The starting design was an antibody Fv set against a Ref family protein from Endozoicomonas, possibly a single domain of it. All complexes described here were modeled, and the binding outcomes are predictions drawn from them, not measurements.

Target: MKRQQYKNLAASIGCLACEKMNMPGTPAQLHHPRAGQGMAQRASDYDVIPLCREHHQGSVLSVHMTPVEFKFLFGTEQQLSDETRQRVADLKQQSIGGSYD

Starting design: VH: DVQLQESGPSLVKPSQTLSLTCSVTGDSISLGLWSWIRKFPGNRLEYMGYVVFKDFSSYNPSLKSRISITRDTSKNQYYLDLNSVTTEDTATYYCANAHLKYWGQGTLVTVSA VL: DIVLTQSPATLSVTPGNSVSLSCRASQSIGEFLHWYQQKSHESPRLLIKYADELMSGIPSRFRGRGRGTRFRLSINSVETEDFGMYFCQQSSISPLTFGGGTKLEIK

Co-folded model of the target and the binder:
Amino acid sequence: MKRQQYKNLAASIGCLACEKMNMPGTPAQLHHPRAGQGMAQRASDYDVIPLCREHHQGSVLSVHMTPVEFKFLFGTEQQLSDETRQRVADLKQQSIGGSYD
Amino acid sequence: DVQLQESGPSLVKPSQTLSLTCSVTGDSISLGLWSWIRKFPGNRLEYMGYVVFKDFSSYNPSLKSRISITRDTSKNQYYLDLNSVTTEDTATYYCANAHLKYWGQGTLVTVSA
Amino acid sequence: DIVLTQSPATLSVTPGNSVSLSCRASQSIGEFLHWYQQKSHESPRLLIKYADELMSGIPSRFRGRGRGTRFRLSINSVETEDFGMYFCQQSSISPLTFGGGTKLEIK
């Protein structure tokens, strides 16, 4: 799967944090995890996590501004990145299996 | 739609604990983030803090030694306790959801001897 | 804490005229600035989120703009139902803070 297709599918999931708070479908930005810091930007595109503006960079419960609280409530960046990859894989598999009907 | 309603005493004496309840309908509080805000005489608003799932709470540093925000998911209610109140805690108290889109109607609490 | 300074404190306007309300932050808050209206005996009503995103159901005569430290709320052709208090609120830096408000009143 090419980087842009992957990013488009990841964004289509919506904000993972909002979803875990029973607010699914919130439009998302793509957050590049700090665990991949120092790698080329394109190499880390398969690690992105879809988060709304508030959970990405806001002051309440965001990965950037309140990382300890965010990790406690929503999981590590690695866990969320892994979840995103699984969800993208499921969306692609659903497209192959269901979309051709 | 989500609806919130505050309840509790309208008069509290200095040094006592102010205790309020927010009753939520139209959504479960079990996964959400639920806030308390107060408005002082003179129209100054203060964000007090929140409770969120896993019973994590976070408070405005100006209040953290006196404030507790808790929840009871079986009653779909969350609570404000503010200890050792003074007349300066006289305000209208609001409960609100995570994005401050849905607010309760507010309840005036007067702290007076 | 981020201080939000709203000006003017009171704004008198004849219905049909347009107004602009100011909110200044003590340091940059990016786009994390929100506007509320509060009429007498009502709860605050969210009008605009993230400086310029109009909430569903809010009339298009309301417009927000700004970023960083300087923000404005414009109301084109003020209607009688628009009178009341207006607050800005930031969500960039904890704790969340509100401005002191602007009272919009009939001239």

Residues are numbered sequentially along each chain, not by an antibody scheme. Heavy-chain CDR-H1 lay against target M21 and N22, CDR-H3 against M23, and CDR-H2 mainly against the hydrophobic M21, V60, L73 and F74. The light chain faced the more polar target stretch from R53 to V60. Each trial was compared with the reference, the best design up to that point.

## Trial 1

Heavy-chain L31->R and H99->Y were combined with light-chain L96->T. L31 had touched target M21 and N22, H99 target M23, and L96 target V60. Predicted binding was improved, and this became the reference. R31 hydrogen-bonded to the target N22 backbone, Y99 rested on target E54, and T96 only grazed target S59 and V60. Heavy-chain G32 also gained a backbone hydrogen bond with target M21. The loops may have settled more closely, but no single mutation could be credited.

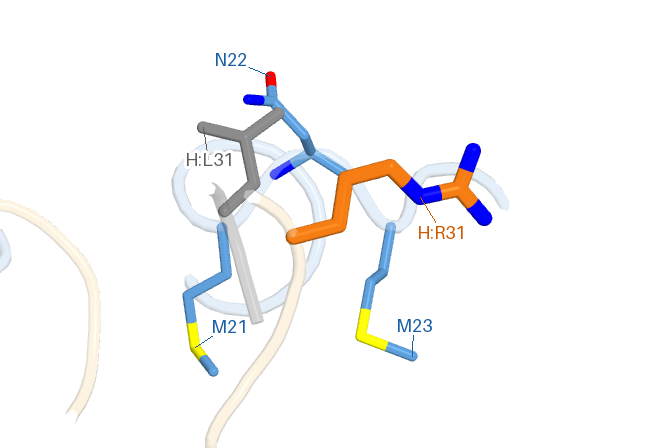
Heavy-chain L31->R near target M21, N22 and M23, with the old binder overlaid on the new pose (old side chain gray, new orange, target blue). The close-ups each come from a single predicted structure, whose polar contacts are dashed; the discussion ignores those that don't recur across predictions.

## Trial 2

Heavy-chain V52->K replaced a CDR-H2 valine that leaned on target L73. The mutation was predicted to weaken binding sharply. No reliable pose emerged, probably because a long, charged side chain suited this hydrophobic spot poorly.

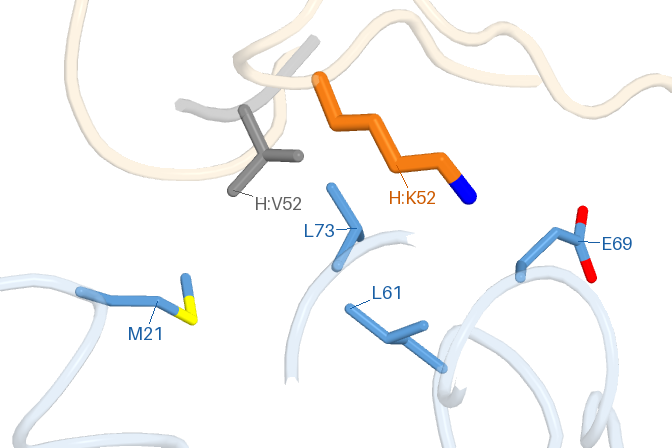
Heavy-chain V52->K with target M21, L61, E69 and L73.

## Trial 3

The heavy chain received R31->D, G32->L and F56->W. R31 had bonded to target N22, G32 to target M21, and F56 had covered target E69, F72 and L73. Together they were computed to be unfavorable. W56 kept the same partners and L32 touched target M21 and M23, but both CDR-H1 hydrogen bonds disappeared, a loss that new bonds elsewhere apparently did not offset.

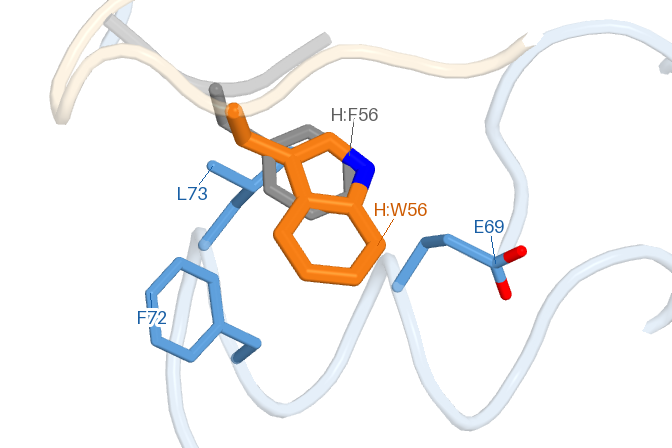
Heavy-chain F56->W with target E69, F72 and L73.

## Trial 4

Heavy-chain A98->S altered a residue with no stable target contact, and light-chain S94->T one that rested on target S59. The pair was predicted to boost binding and was carried forward. T94 hydrogen-bonded to the target S59 backbone, while S98 brushed target M23. The new bond was a plausible contributor, though neither mutation was tested alone.

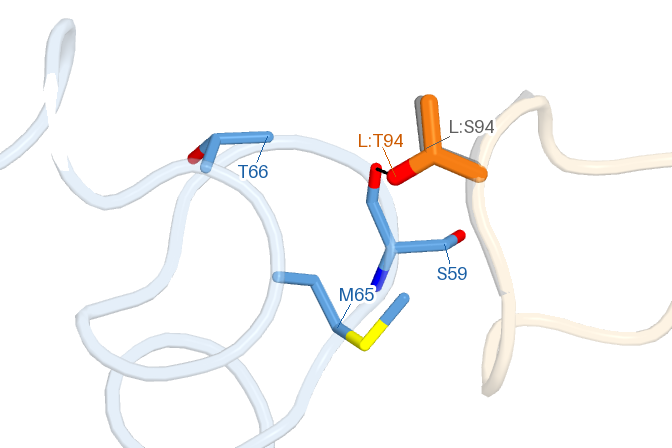
Light-chain S94->T with target S59, M65 and T66.

## Trial 5

Light-chain I93->Q changed the CDR-L3 residue lying against target M65. Predicted binding was essentially unchanged, so the reference stayed. Glutamine made the same contact, suggesting that the site did not require a hydrophobic side chain.

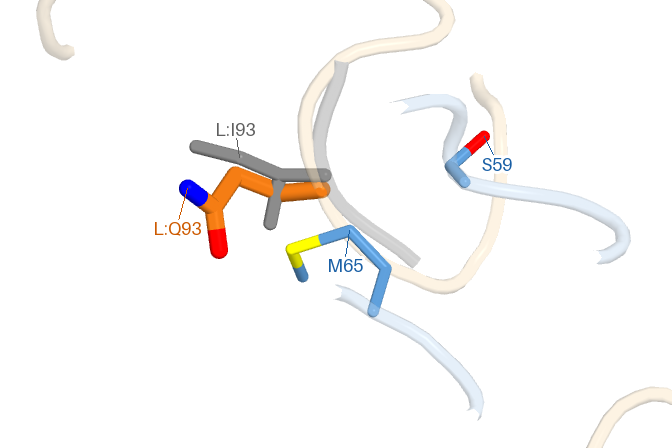
Light-chain I93->Q with target S59 and M65.

## Trial 6

Heavy-chain Y99->H restored the original histidine in place of a tyrosine touching target E54. This made little difference to predicted binding and was not kept. H99 had no lasting contact, while heavy-chain R31 reached target M23. The tyrosine therefore seemed to add little in this background.

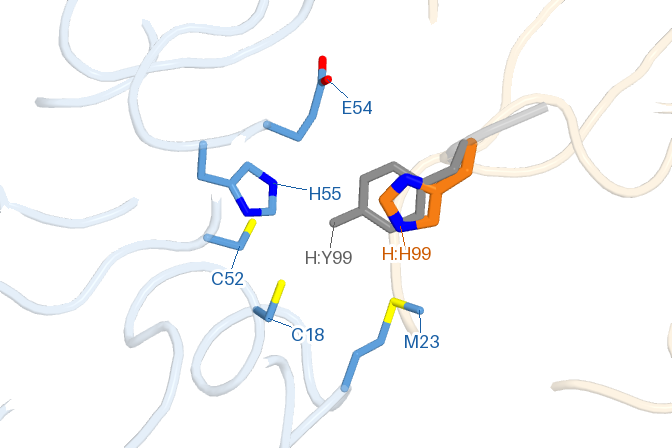
Heavy-chain Y99->H with target C18, M23, C52, E54 and H55.

## Trial 7

Heavy-chain G32->L was joined by light-chain Y50->K and E53->L. G32 had bonded to the target M21 backbone, Y50 had touched target R53 and hydrogen-bonded to target E54, and E53 had formed a salt bridge with target R53. Predicted binding was greatly reduced, and the complex could not be modeled with confidence. Removing an acid and adding a positive charge beside the target arginine was a likely cause, although L32 may have contributed.

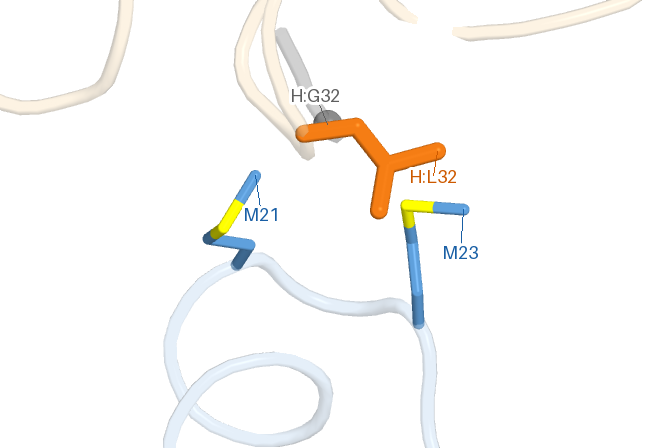
Heavy-chain G32->L overlaid on the reference pose, with target M21 and M23.

## Trial 8

The light chain took F32->S, S91->Y and I93->F. F32 had covered target R53, Q57 and G58, S91 had hydrogen-bonded to target E54 and S59, and I93 had touched target M65. The set was predicted to diminish binding. S32 lost its hold on the target, and F93 made only glancing contact. Y91 kept the backbone bond to target S59 and lay against E54, G58 and V60, but gave up the bond to E54. Its ring apparently did not make up for the one removed.

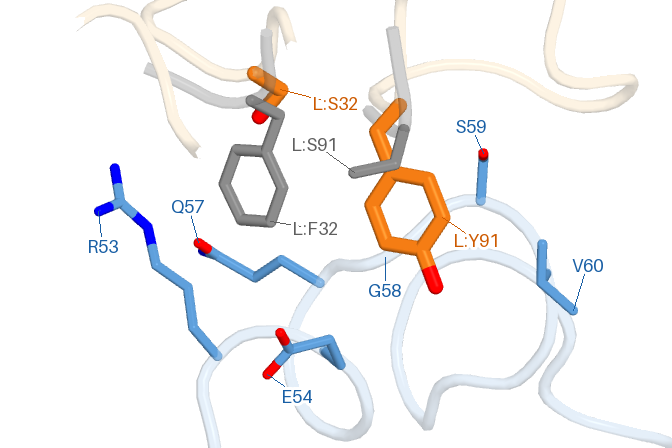
Light-chain S91->Y and F32->S with target R53, E54 and Q57 through V60.

## Trial 9

Heavy-chain Y50->F came with light-chain E31->Q and F32->Y. Y50 had touched target V60, E31 had paired with target R53, and F32 had covered target R53, Q57 and G58. Predicted binding stayed about level, and the reference was retained. Both rings kept their contacts, with F50 also reaching target L61. Q31 lost the salt bridge, while Y32 gained a hydrogen bond to the target R53 backbone, so the effects may have canceled.

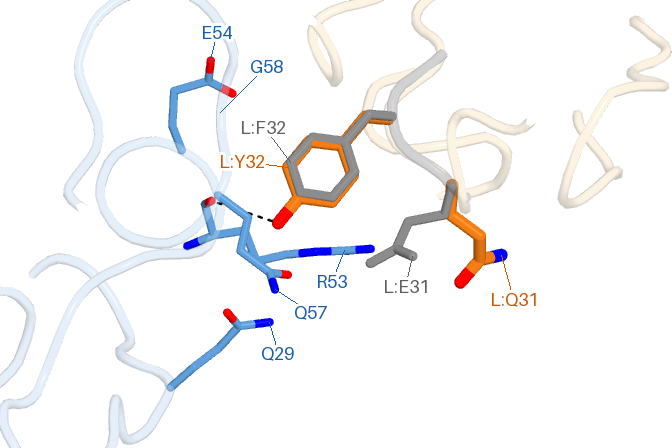
Light-chain F32->Y and E31->Q with target Q29, R53, E54, Q57 and G58.

## Trial 10

Light-chain S91->D replaced the serine that hydrogen-bonded to target E54 and the target S59 backbone. It was predicted to strengthen binding, giving a new reference. D91 kept the backbone-to-backbone bond, and its side chain bonded to both the backbone and hydroxyl of target S59. These bonds presumably outweighed repulsion from the nearby target E54.

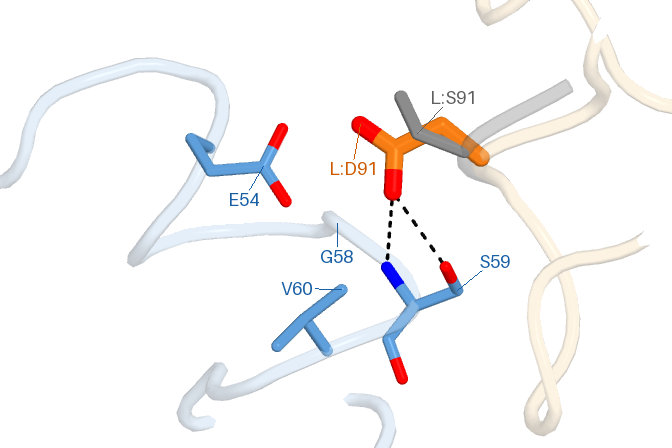
Light-chain S91->D with target E54, G58, S59 and V60.

## Trial 11

Heavy-chain Y50->A and K54->W changed two CDR-H2 residues. Y50 had rested on target V60, and K54 had touched target F72 and hydrogen-bonded to its backbone. Predicted binding was reduced. A50 no longer reached the target, and W54 lay against target F72 and L73 without the hydrogen bond. Either loss could have been responsible.

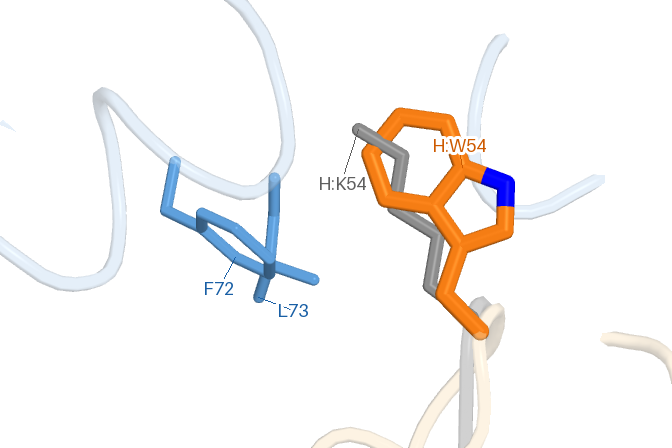
Heavy-chain K54->W with target F72 and L73.

## Trial 12

Heavy-chain F53->N replaced the ring nestled against target M21, L73 and F74. This was computed to be highly unfavorable, leaving no dependable pose. A small polar amide probably could not fill the hydrophobic patch.

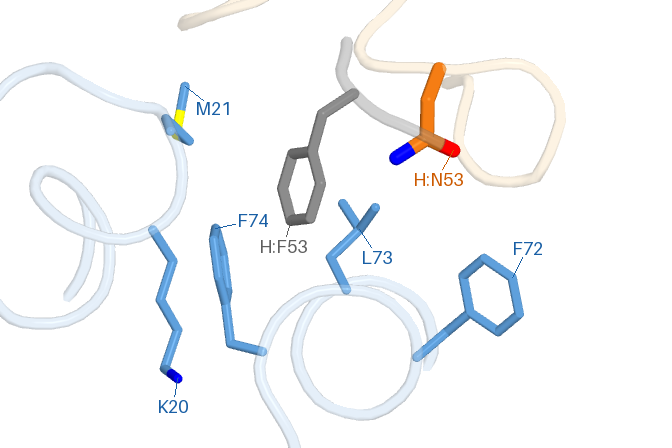
Heavy-chain F53->N overlaid on the reference pose, with target K20, M21, F72, L73 and F74.

## Trial 13

Heavy-chain G32->T accompanied light-chain Y50->I and S92->D. G32 had bonded to target M21, Y50 had engaged target R53 and E54, and S92 had skimmed target Q57, S59 and M65. The combination was predicted to weaken binding severely, and its placement was uncertain. As in trial 7, the glycine and tyrosine were lost together, so their roles could not be separated.

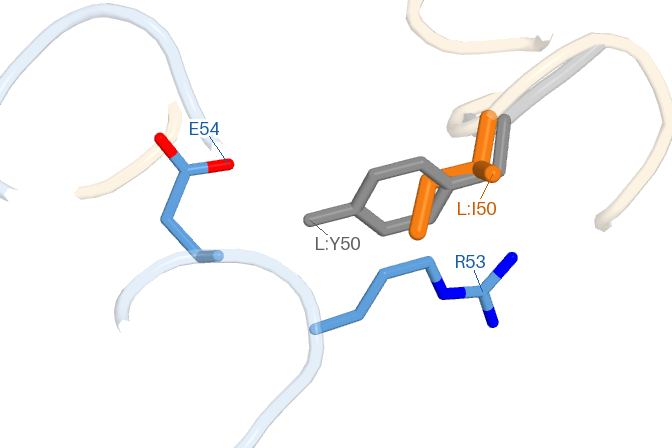
Light-chain Y50->I overlaid on the reference pose, with target R53 and E54.

## Trial 14

Heavy-chain R31->M was made with light-chain F32->E and T94->S. R31 had touched target N22, F32 had covered target R53, Q57 and G58, and T94 had bonded to the target S59 backbone. The three were predicted to diminish binding. M31 and S94 preserved those contacts, while E32 formed a salt bridge with target R53 and a hydrogen bond to Q57. Those polar links may have been worth less than the ring's broad packing.

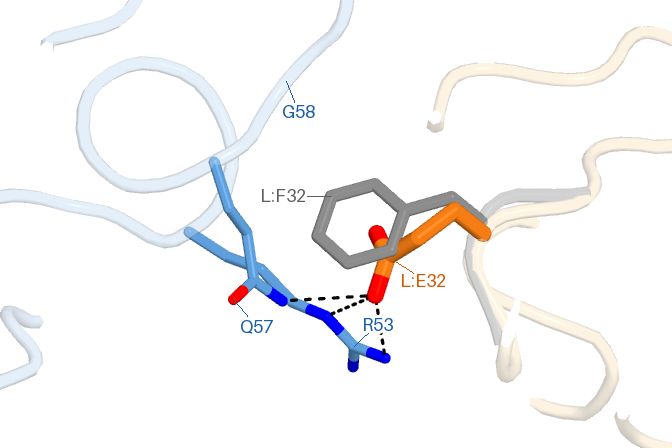
Light-chain F32->E with target R53, Q57 and G58.

## Trial 15

Heavy-chain R31->S shortened the CDR-H1 side chain resting on target N22. Predicted binding barely moved, and the reference stood. Serine still touched target N22, so arginine's length and charge appeared dispensable.

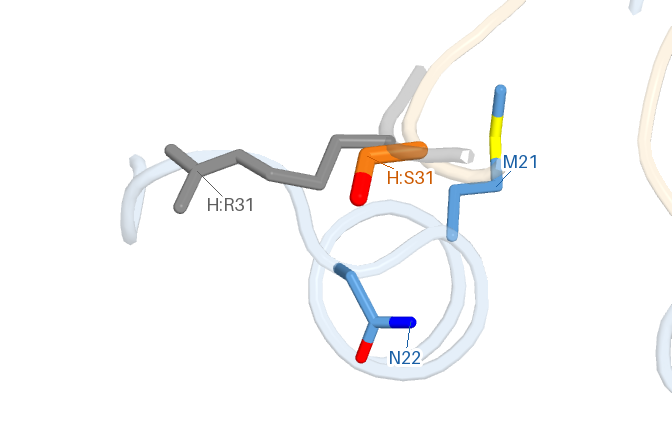
Heavy-chain R31->S with target M21 and N22.

## Trial 16

Light-chain T96->F replaced a CDR-L3 residue in faint contact with target S59 and V60. Predicted binding was reduced drastically, and no convincing pose was found. Since leucine and threonine had both fitted, the rigid ring probably crowded the site.

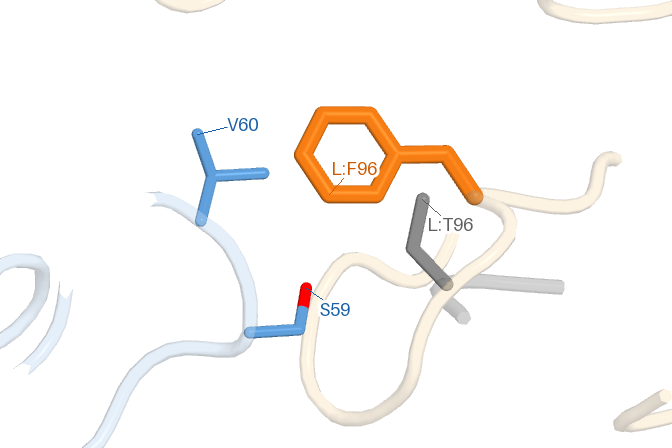
Light-chain T96->F with target S59 and V60.

## Trial 17

Heavy-chain F53->L was paired with light-chain T96->H. F53 had lain against target M21, L73 and F74, and T96 had grazed target S59 and V60. The pair was computed to be strongly unfavorable and gave no trustworthy pose. Leucine may have underfilled the patch, or histidine may have crowded position 96.

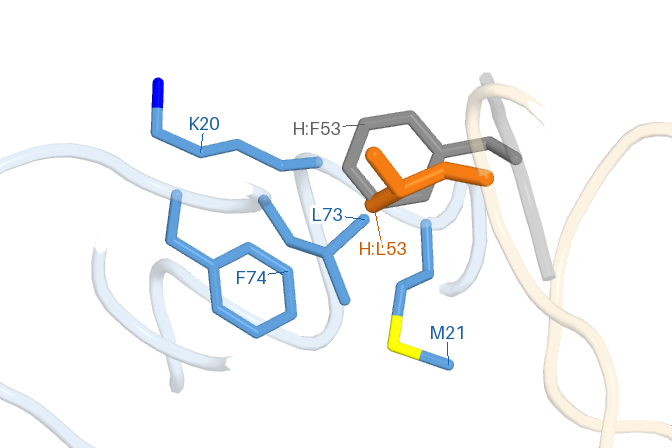
Heavy-chain F53->L overlaid on the reference pose, with target K20, M21, L73 and F74.

## Final design

The best design came from trial 10, carrying heavy-chain L31->R, A98->S and H99->Y and light-chain S91->D, S94->T and L96->T. It was predicted to bind far better than the start, with a confidently modeled interface.

Final design: VH: DVQLQESGPSLVKPSQTLSLTCSVTGDSISRGLWSWIRKFPGNRLEYMGYVVFKDFSSYNPSLKSRISITRDTSKNQYYLDLNSVTTEDTATYYCANSYLKYWGQGTLVTVSA VL: DIVLTQSPATLSVTPGNSVSLSCRASQSIGEFLHWYQQKSHESPRLLIKYADELMSGIPSRFRGRGRGTRFRLSINSVETEDFGMYFCQQDSITPTTFGGGTKLEIK

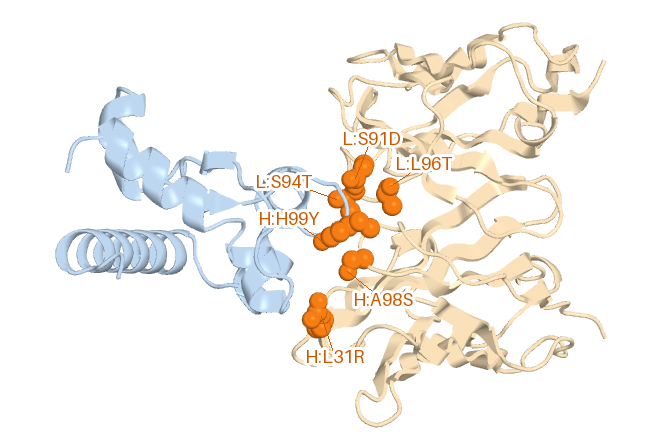
The final complex, with the target pale blue, the binder pale orange and side chains differing from the start as orange spheres.

On the heavy chain, the predictions favored hydrophobic cover for target M21, L73 and F74, supplied by V52 and F53. Lysine at 52 and asparagine at 53 were especially costly. Combined mutations also pointed, less firmly, to keeping G32, K54 and an aromatic residue at 50. Positions 31 and 99 tolerated substitution.

On the light chain, the predictions favored hydrogen bonds to target S59, most clearly from D91 and probably from T94. Around target R53 and E54, the better designs kept an aromatic residue at 32 together with Y50 and E53, though none of these was tested alone. Position 93 accepted glutamine, whereas position 96, beside target V60, was best kept small and free of rings.